Substitutions in an antibody Fv against a YCII-related protein

The target was a YCII-related domain-containing protein from Planomonospora.

Target sequence: MLAYPVSTPQGPPRIWAVILNELVLAGRPCADWWQLYRPRFETSGQVTVLGSGVPGDLIQLGPYDRETADFIRGHLIEHDVPQGAVKIRRWKAKP

Starting Fv, with heavy (H:) and light (L:) chains each numbered sequentially: VH: QVQLVQSGPEVKKPGTSMKISCKASGFTSNDVVVQWVRQARGQRLEWIGWILLNNGITNYAQKFQERVTITRDMSTSTAYMELSSLRSEDTAVYYCAALDLEDFDKAYWGQGTLVTVSS VL: DIQMTQSPSSLSASVGDRVTITCRASQSTGRSVNWYQQKPGRAPKLLIYADNDLASGVPSRFSGSGSGTDFTLTISSLQPEDFATYYCQQSSIYASTFGQGTKLEIK

This is the structural model for those sequences.
């Protein structure tokens, strides 16, 4: 079960992001999962859309502490997203 | 060494069709998107559409929807773009470009294919 | 549809100059901008994606910035190999729009 980030004043730093090109979801079971759960991420302000060099948005989920980022990445992989397609990187604030 | 190699230049009559190939090699996964873009002399780049090599899902720009077909052959990692009902304004250099969805900070481009449409 | 308008359409500059090229989207979509370099007779080359991330192998004299509708590409110290046409791009699954280009010429 994916949980909302819970505000903790002194928890581990929330500087991490889970990043994937959304085209990787096409034709996979994780597309159904993403369609169901994306509004929850969006409502909590966790989704940022970044551009890439070809069609397909880079979706940035975050910011998270590292444990949460790893959990979300693992869940995507369990839903048939290739391991190399889901990256954990430093979270990028978009002005 | 990732490479995209396109088929050679073509000269076509108005009203005919043309079909260009783009062979992708050196990618480490099958999760590759190939897009097609064209550029007429002195004009901006114009996006045509894309295909996912692994499953053949496509999307086309509205301008080309009724005239373009993008296909692929997984056994050769080759994408194809066919444009029908050619007009003189379709004269352009046509490029394929690709992204490995597992390596999205690199984009690769083919060498371009000049298609000339003239009577 | 989003229209991307670059400015200037062309400029002349000398080696060592700092150059800034701008790109304006007709409306804010929350999406980032990519930047490309194209030399005559060659395919475009990705320079910057996601507003300000350098593509692999791109020298650090290139940088990008901007948000909303206004985006910039900066070359901090122009080199002889940088004379080219530069394009911005904003794209989605359904549409991709390139700017009209900015031709950078040697003075």
């Amino acid at each position: 079960m994916l949980a909302y980030p819970v505000s903790t004043p002194q928890g581990p730093p929330r500087i991490w992001a889970v990043i994937l090109n959304e085209l990787v979801l096409a034709g996979r079971p994780c597309a159904d999962w993403w369609q169901l759960y994306r509004p929850r991420f969006e409502t909590s302000g966790q989704v940022t859309v970044l551009g890439s060099g070809v069609p397909g948005d880079l979706i940035q989920l975050g910011p998270y502490d590292r444990e949460t980022a790893d959990f979300i990445r693992g869940h995507l992989i369990e839903h048939d997203v290739p391991q190399g397609a889901v990256k954990i990187r430093r979270w990028k604030a978009k002005p | 060494q990732v490479q995209l190699v396109q088929s050679g230049p073509e000269v076509k009559k108005p009203g005919t069709s043309m079909k260009i190939s783009c062979k992708a090699s050196g990618f480490t996964s099958n999760d590759v998107v190939v897009q097609w873009v064209r550029q007429a002399r002195g004009q901006r780049l114009e996006w045509i559409g894309w295909i996912l090599l692994n499953n053949g899902i496509t999307n086309y720009a509205q301008k080309f929807q009724e005239r373009v077909t993008i296909t692929r052959d997984m056994s050769t990692s080759t994408a194809y773009m066919e444009l029908s009902s050619l007009r003189s304004e379709d004269t352009a250099v046509y490029y394929c470009a690709a992204l490995d969805l597992e390596d999205f900070d690199k984009a690769y481009w083919g060498q371009g294919t000049l298609v000339t449409v003239s009577s | 549809d989003i229209q991307m308008t670059q400015s200037p359409s062309s400029l002349s500059a000398s080696v060592g100059d700092r150059v800034t090229i701008t790109c304006r989207a007709s409306q804010s979509t929350g999406r980032s901008v990519n930047w490309y370099q194209q030399k005559p007779g060659r395919a475009p080359k990705l320079l910057i994606y996601a507003d300000n991330d350098l593509a692999s192998g791109v020298p650090s004299r290139f940088s990008g910035s901007g948000s909303g509708t206004d985006f910039t590409l900066t070359i901090s110290s122009l080199q002889p190999e940088d004379f080219a046409t530069y394009y911005c791009q904003q794209s989605s699954i359904y549409a991709s729009t390139f700017g009209q280009g900015t031709k950078l010429e040697i003075k």

All structures, and every gain or loss in binding, were computed predictions that no experiment confirmed.

The first variant changed H:asparagine 55 to isoleucine and was strongly disfavored by the calculation. In CDR-H2, H:Asn55 had formed a hydrogen bond to the backbone of target Ala26, which an isoleucine side chain cannot do. Losing that bond was a plausible cause, but the variant could not be placed reliably, so its contacts remained unknown.

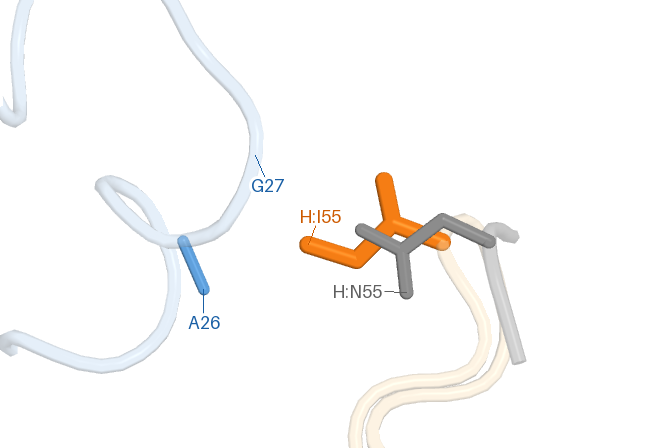
H:asparagine 55 to isoleucine near target Ala26 and Gly27, with the variant laid onto the earlier pose (old side chain gray, new one orange, target residues blue). Each close-up shows one of several predicted models, with close polar atoms joined by dashes; the description keeps to bonds found in a majority of the models.

Changing H:glutamine 35 to tryptophan was computed to be favorable, and this variant became the best design so far. Both side chains at this CDR-H1 position rested against target Val54 and Pro55, but the broad indole ring probably covered that nonpolar pair better than a polar amide had. Elsewhere, H:Asp105 gained a salt bridge with target Arg89, and L:Asn34 settled against target Gly53.

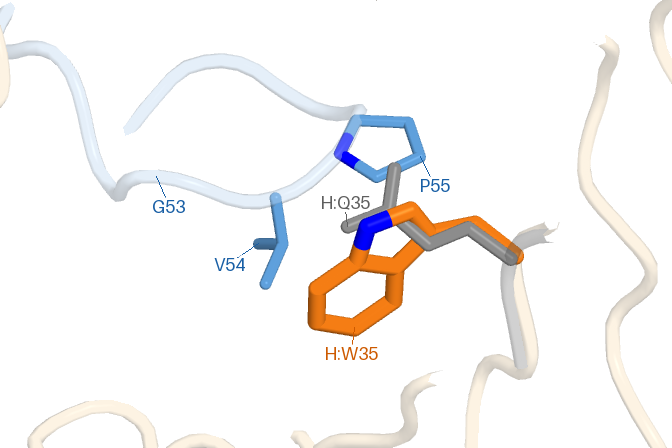
H:glutamine 35 to tryptophan, with target Gly53, Val54 and Pro55.

On that background, L:asparagine 52 to aspartate outperformed in silico and was carried forward too. This CDR-L2 residue exchanged a hydrogen bond to target Lys92 for a salt bridge with the same lysine. Aspartate is nearly the same shape as asparagine, so the benefit likely came from placing a negative charge beside a positive one that was already within reach.

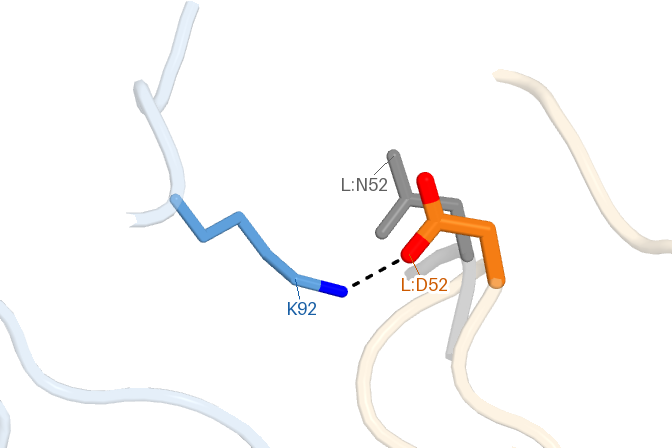
L:asparagine 52 to aspartate, with target Lys92.

The substitution of L:glycine 30 to tryptophan underperformed the best design so far by a wide margin in silico. Neither residue held a stable target contact from this CDR-L1 position, while L:Tyr49 lost a hydrogen bond to target Arg89. The local contacts did not explain so large a penalty, though the loop may have depended on the small size or backbone freedom of glycine.

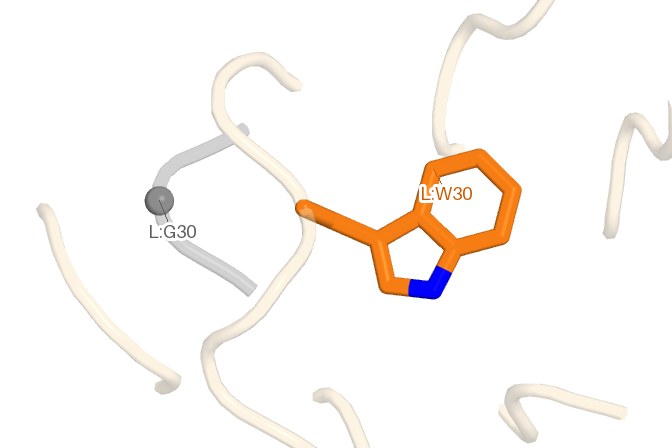
L:glycine 30 to tryptophan, with the old binder laid onto the new pose and no target residue near enough to draw.

A variant combining H:leucine 99 to phenylalanine with H:glutamate 102 to alanine, both in CDR-H3, was computed to be highly unfavorable. H:Phe99 met target Val54 as the leucine had. H:Glu102 had lain against target Pro82, Gly84 and Ala85, with a backbone hydrogen bond to target Lys87; the alanine kept the Pro82 contact and bonded backbone to backbone with Ala85. H:Asp103 gained a salt bridge with target Lys87, but H:Asn55 and H:Ile57 let go of target Ala26, and H:Leu101 of target Asn21. Neither substitution could be blamed alone.

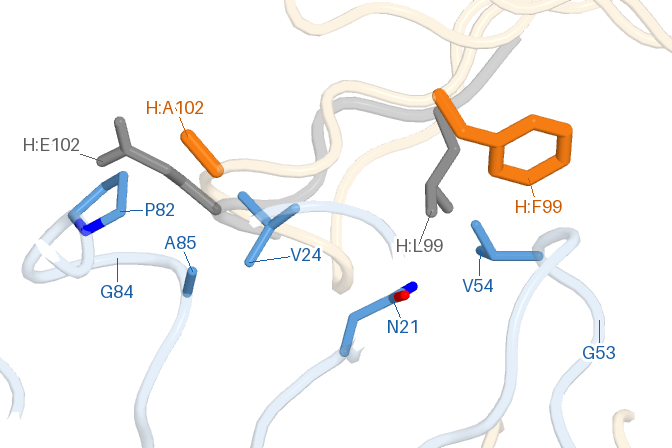
H:leucine 99 to phenylalanine and H:glutamate 102 to alanine, with target residues including Val54, Pro82, Gly84 and Ala85.

The calculation disfavored L:serine 91 to tryptophan, in CDR-L3. The serine had only grazed target Gly53 and Asp57, whereas the tryptophan reached target Val54 and Pro55. L:Asn34 gained a hydrogen bond to the backbone of target Ser52, but H:Phe104 lost target Leu20 and L:Ala50 lost its backbone bond with target Gly51. The ring seemed to win its contacts by unsettling others.

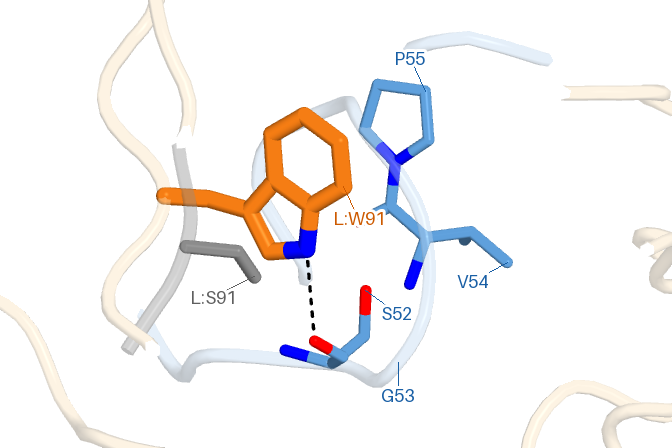
L:serine 91 to tryptophan, with target Ser52, Gly53, Val54 and Pro55.

At the same position, L:serine 91 to tyrosine underperformed in silico as well. This ring also lay against target Val54 and Pro55, and H:Phe104 again parted from target Leu20. New hydrogen bonds from L:Ser32 to target Lys94 and from L:Asn34 to the backbone of target Ser52 did not compensate. Together, the two aromatic variants suggested that this site had little room for bulk.

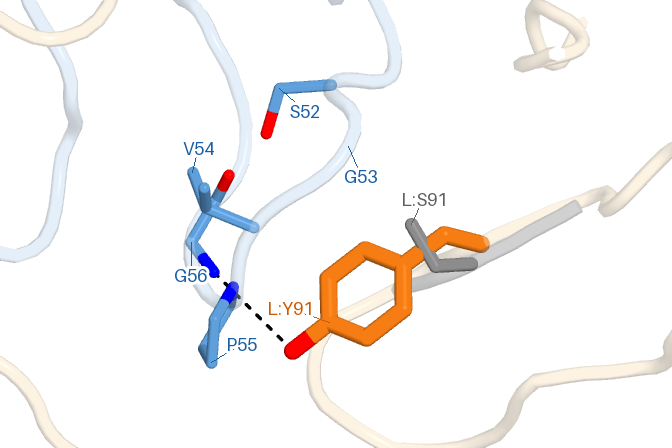
L:serine 91 to tyrosine, with the target stretch from Ser52 to Gly56.

Pairing H:aspartate 31 to glutamine with H:glutamate 102 to threonine was computed to be unfavorable. In CDR-H1, the glutamine touched target Pro82 in place of the aspartate's salt bridge with target Arg28. The threonine lost target Pro82 but preserved the contacts with target Gly84 and Ala85 and the backbone bond to target Lys87. The missing salt bridge was a reasonable suspect, although two negative charges had been removed at once.

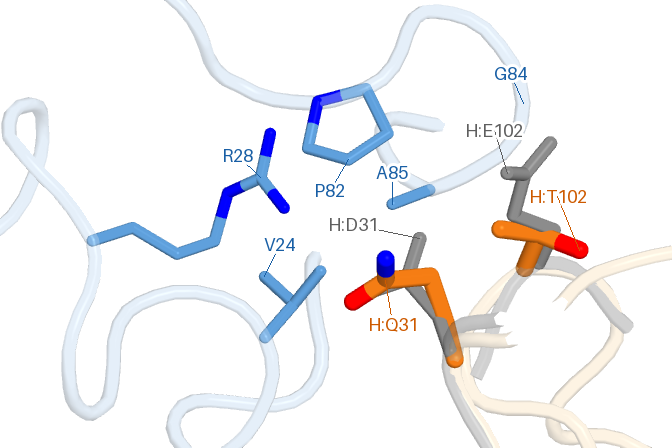
H:aspartate 31 to glutamine and H:glutamate 102 to threonine, with target Val24, Arg28, Pro82, Gly84 and Ala85.

The next variant carried H:aspartate 31 to glutamate and L:aspartate 52 to lysine, and the calculation strongly disfavored it. H:Glu31 retained the salt bridge with target Arg28 and added contact with target Pro82. L:Lys52 gave up the bridge with target Lys92 and lay against target Pro95 instead. Other losses included the bridge from H:Asp105 to target Arg89. Reversing a charge beside a lysine probably hurt, but the longer glutamate may also have contributed.

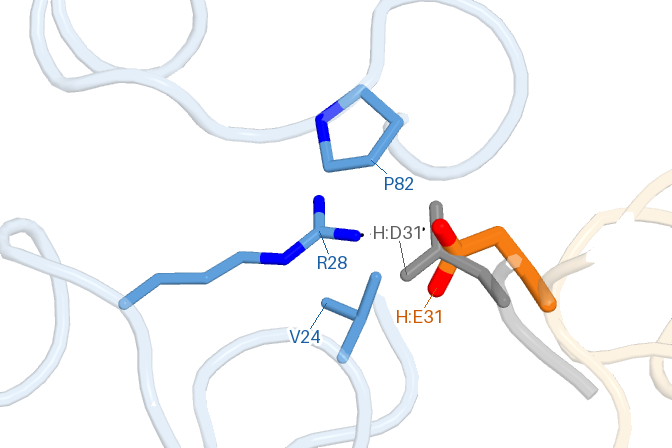
H:aspartate 31 to glutamate, with target Val24, Arg28 and Pro82.

Made alone, H:aspartate 31 to asparagine greatly underperformed in silico. The salt bridge with target Arg28 dwindled to a glancing contact. Other contacts were rearranged too, with H:Phe104 trading target Arg89 for Asn21 and L:Tyr49 leaving target Ser52. Because asparagine preserves size while removing charge, this variant gave the clearest sign that the position needed an acid.

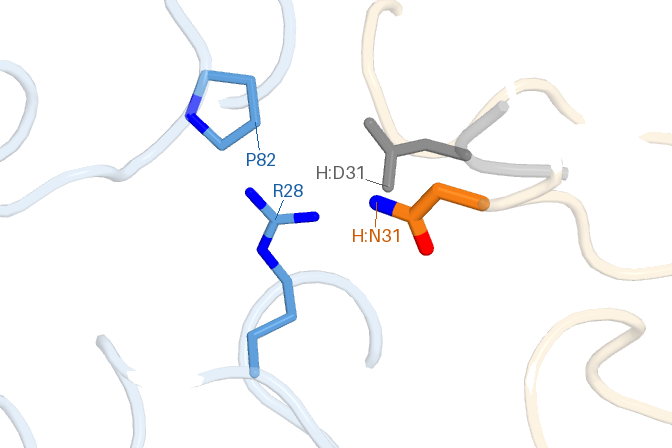
H:aspartate 31 to asparagine, with target Arg28 and Pro82.

Changing L:glycine 30 to tyrosine was disfavored by the calculation. The glycine had no lasting partner on the target, and the tyrosine merely brushed target Val49. As with tryptophan, a large ring found almost nothing to bind here, and the contacts offered no clear reason for the decline.

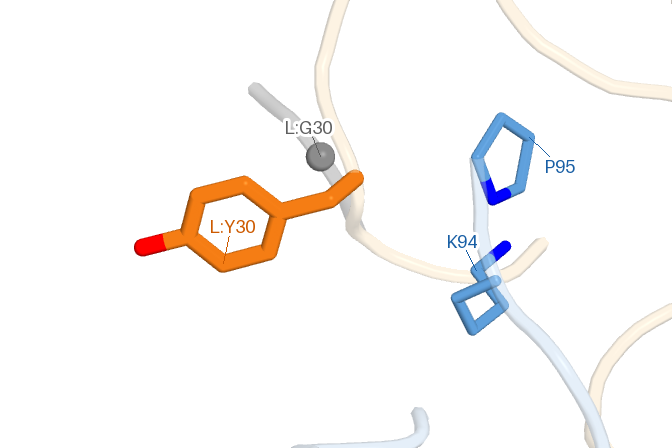
L:glycine 30 to tyrosine, with target Lys94 and Pro95.

In CDR-H1, H:valine 33 to tryptophan was computed to be very unfavorable. The valine had sat against target Pro55, while the variant yielded no trustworthy binding arrangement. Crowding was one possible cause, since H:Trp35 already lay against the same proline.

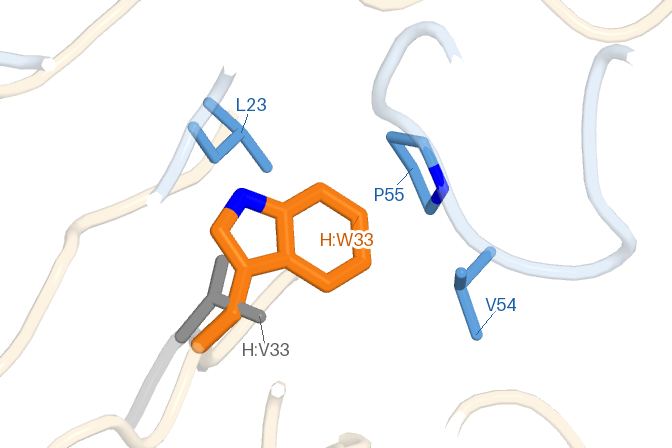
H:valine 33 to tryptophan, with target Leu23, Val54 and Pro55.

The variant with H:leucine 101 to phenylalanine underperformed in silico. This CDR-H3 leucine had nestled against target Asn21, Leu23 and Val24, and the phenylalanine lost Leu23 as the binder shifted on the target. The salt bridge from H:Asp105 to target Arg89 and the backbone bond from L:Ala50 to target Gly51 also disappeared. A flat ring apparently fitted this surface less well than a branched chain, although both are hydrophobic.

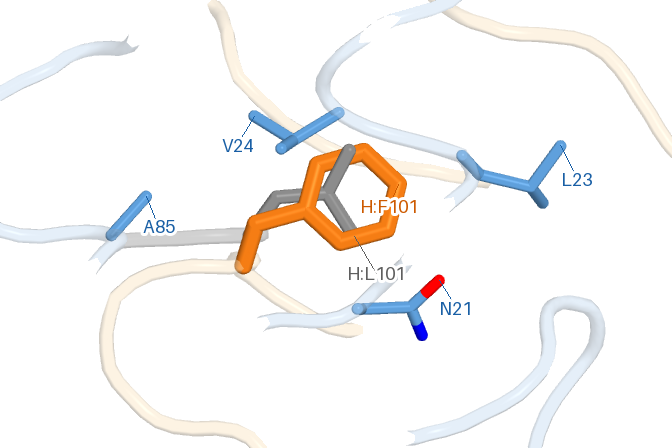
H:leucine 101 to phenylalanine, with target Asn21, Leu23, Val24 and Ala85.

Combining H:leucine 99 to alanine with L:serine 91 to threonine was favored by the calculation, and both joined the best design so far. H:Ala99 still met target Val54, and L:Thr91 lightly touched target Ser52 instead of Gly53 and Asp57. L:Asn34 moved its hydrogen bond from the backbone of target Gly53 to that of Ser52, L:Tyr49 gained target Gly53, and H:Asp31 gained target Val24, though H:Phe104 lost target Leu20. Compact side chains may have let the target loop seat more comfortably, but neither substitution was tested alone.

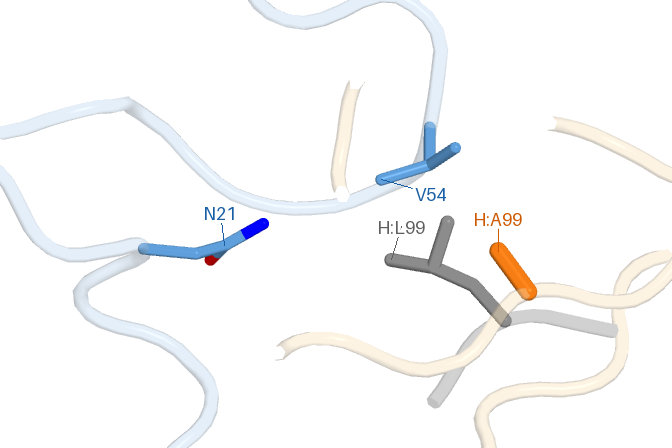
H:leucine 99 to alanine, with target Asn21 and Val54.

Repeated on this updated design, H:asparagine 55 to isoleucine was again computed to be strongly unfavorable. This time the isoleucine could be seen resting on target Ala26, without the asparagine's hydrogen bond to its backbone. Packing was also lost between H:Asp31 and target Val24, L:Tyr49 and target Gly53, and L:Asp53 and target Lys92. Nonpolar contact appeared to be a poor replacement for satisfying a polar backbone group.

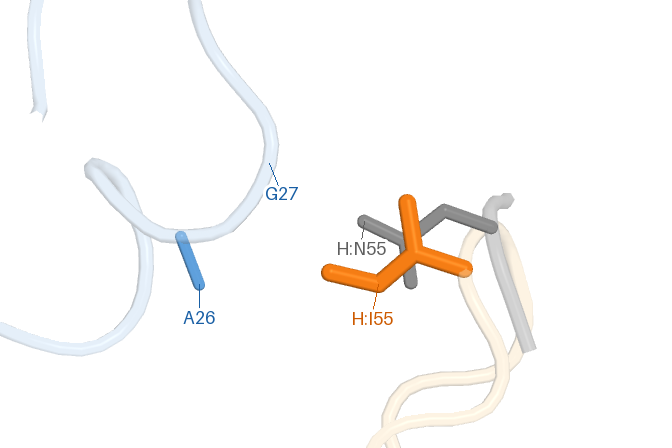
H:asparagine 55 to isoleucine, with target Ala26 and Gly27.

Nearby in CDR-H2, H:leucine 52 to phenylalanine was disfavored by the calculation. Either residue contacted target Leu23, so the ring brought no new partner, and L:Tyr49 lost its contact with target Gly53. The extra bulk may have disturbed the fit, though the contacts gave only weak evidence for this.

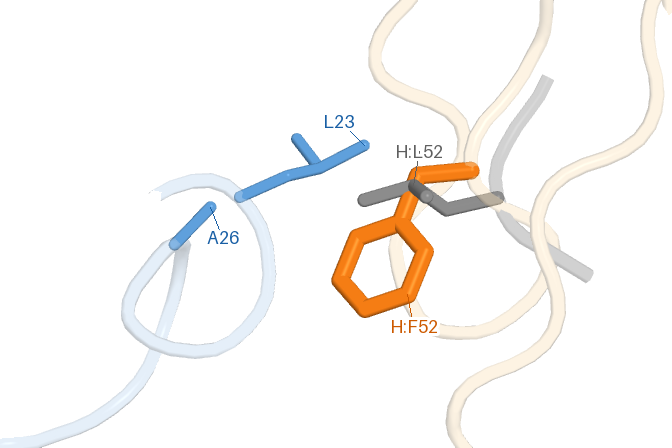
H:leucine 52 to phenylalanine, with target Leu23 and Ala26.

A variant joining H:asparagine 55 to isoleucine with L:serine 32 to threonine underperformed severely in silico. In CDR-L1, the threonine kept the serine's hydrogen bond to the backbone of target Gly51 and added contact with target Leu50. H:Ile55 once more replaced the bond to target Ala26 with simple packing, and H:Ile57 lost that alanine. Its earlier results made the isoleucine the likely cause, leaving the threonine's own effect unknown.

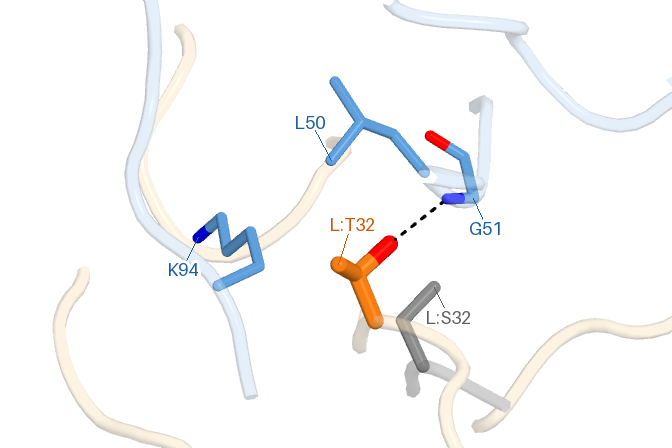
L:serine 32 to threonine, with target Leu50, Gly51 and Lys94.

The best design overall carried H:glutamine 35 to tryptophan, H:leucine 99 to alanine, L:asparagine 52 to aspartate and L:serine 91 to threonine. It far outperformed the starting Fv in silico, and its interface was predicted with confidence.

Final sequence: VH: QVQLVQSGPEVKKPGTSMKISCKASGFTSNDVVVWWVRQARGQRLEWIGWILLNNGITNYAQKFQERVTITRDMSTSTAYMELSSLRSEDTAVYYCAAADLEDFDKAYWGQGTLVTVSS VL: DIQMTQSPSSLSASVGDRVTITCRASQSTGRSVNWYQQKPGRAPKLLIYADDDLASGVPSRFSGSGSGTDFTLTISSLQPEDFATYYCQQTSIYASTFGQGTKLEIK

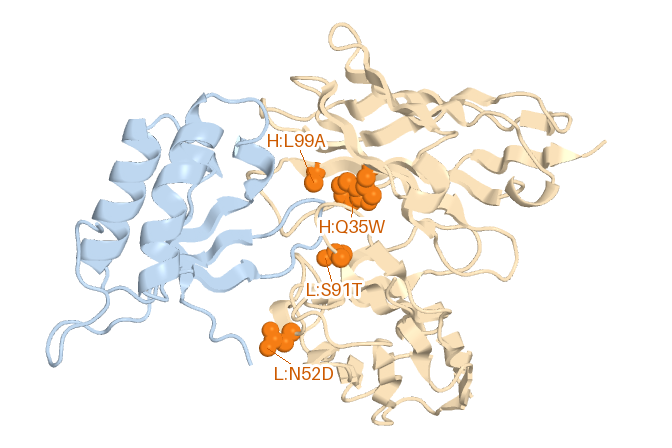
The whole final complex, with the target pale blue, the binder pale orange and the side chains that differ from the start as orange spheres.

Against this target, the predictions favored a closely fitted hydrophobic center. H:Trp35 covered target Val54 and Pro55, joined by H:Ala99 on the valine and by H:Val33, H:Trp47 and H:Trp50 on the proline. Leucine was preferred to phenylalanine at H:Leu52 and H:Leu101, beside target Leu23, while H:Phe104 spread across target Ile19, Leu58, Lys87 and Arg89.

Around that center, the predictions favored acids facing the target's basic residues, with H:Asp31 at target Arg28 and L:Asp52 alongside L:Asp53 at target Lys92. They also favored a polar H:Asn55 for the backbone of target Ala26, and the best design retained similar bonds from L:Ser32 and L:Asn34 to target Gly51 and Ser52. The changes to avoid, by the same calculations, were removing those matched charges, putting isoleucine in place of H:Asn55, and introducing large rings at L:Gly30, L:Ser91 or H:Val33. Added bulk was favored only at H:Trp35, where it replaced a polar side chain that already faced a nonpolar patch.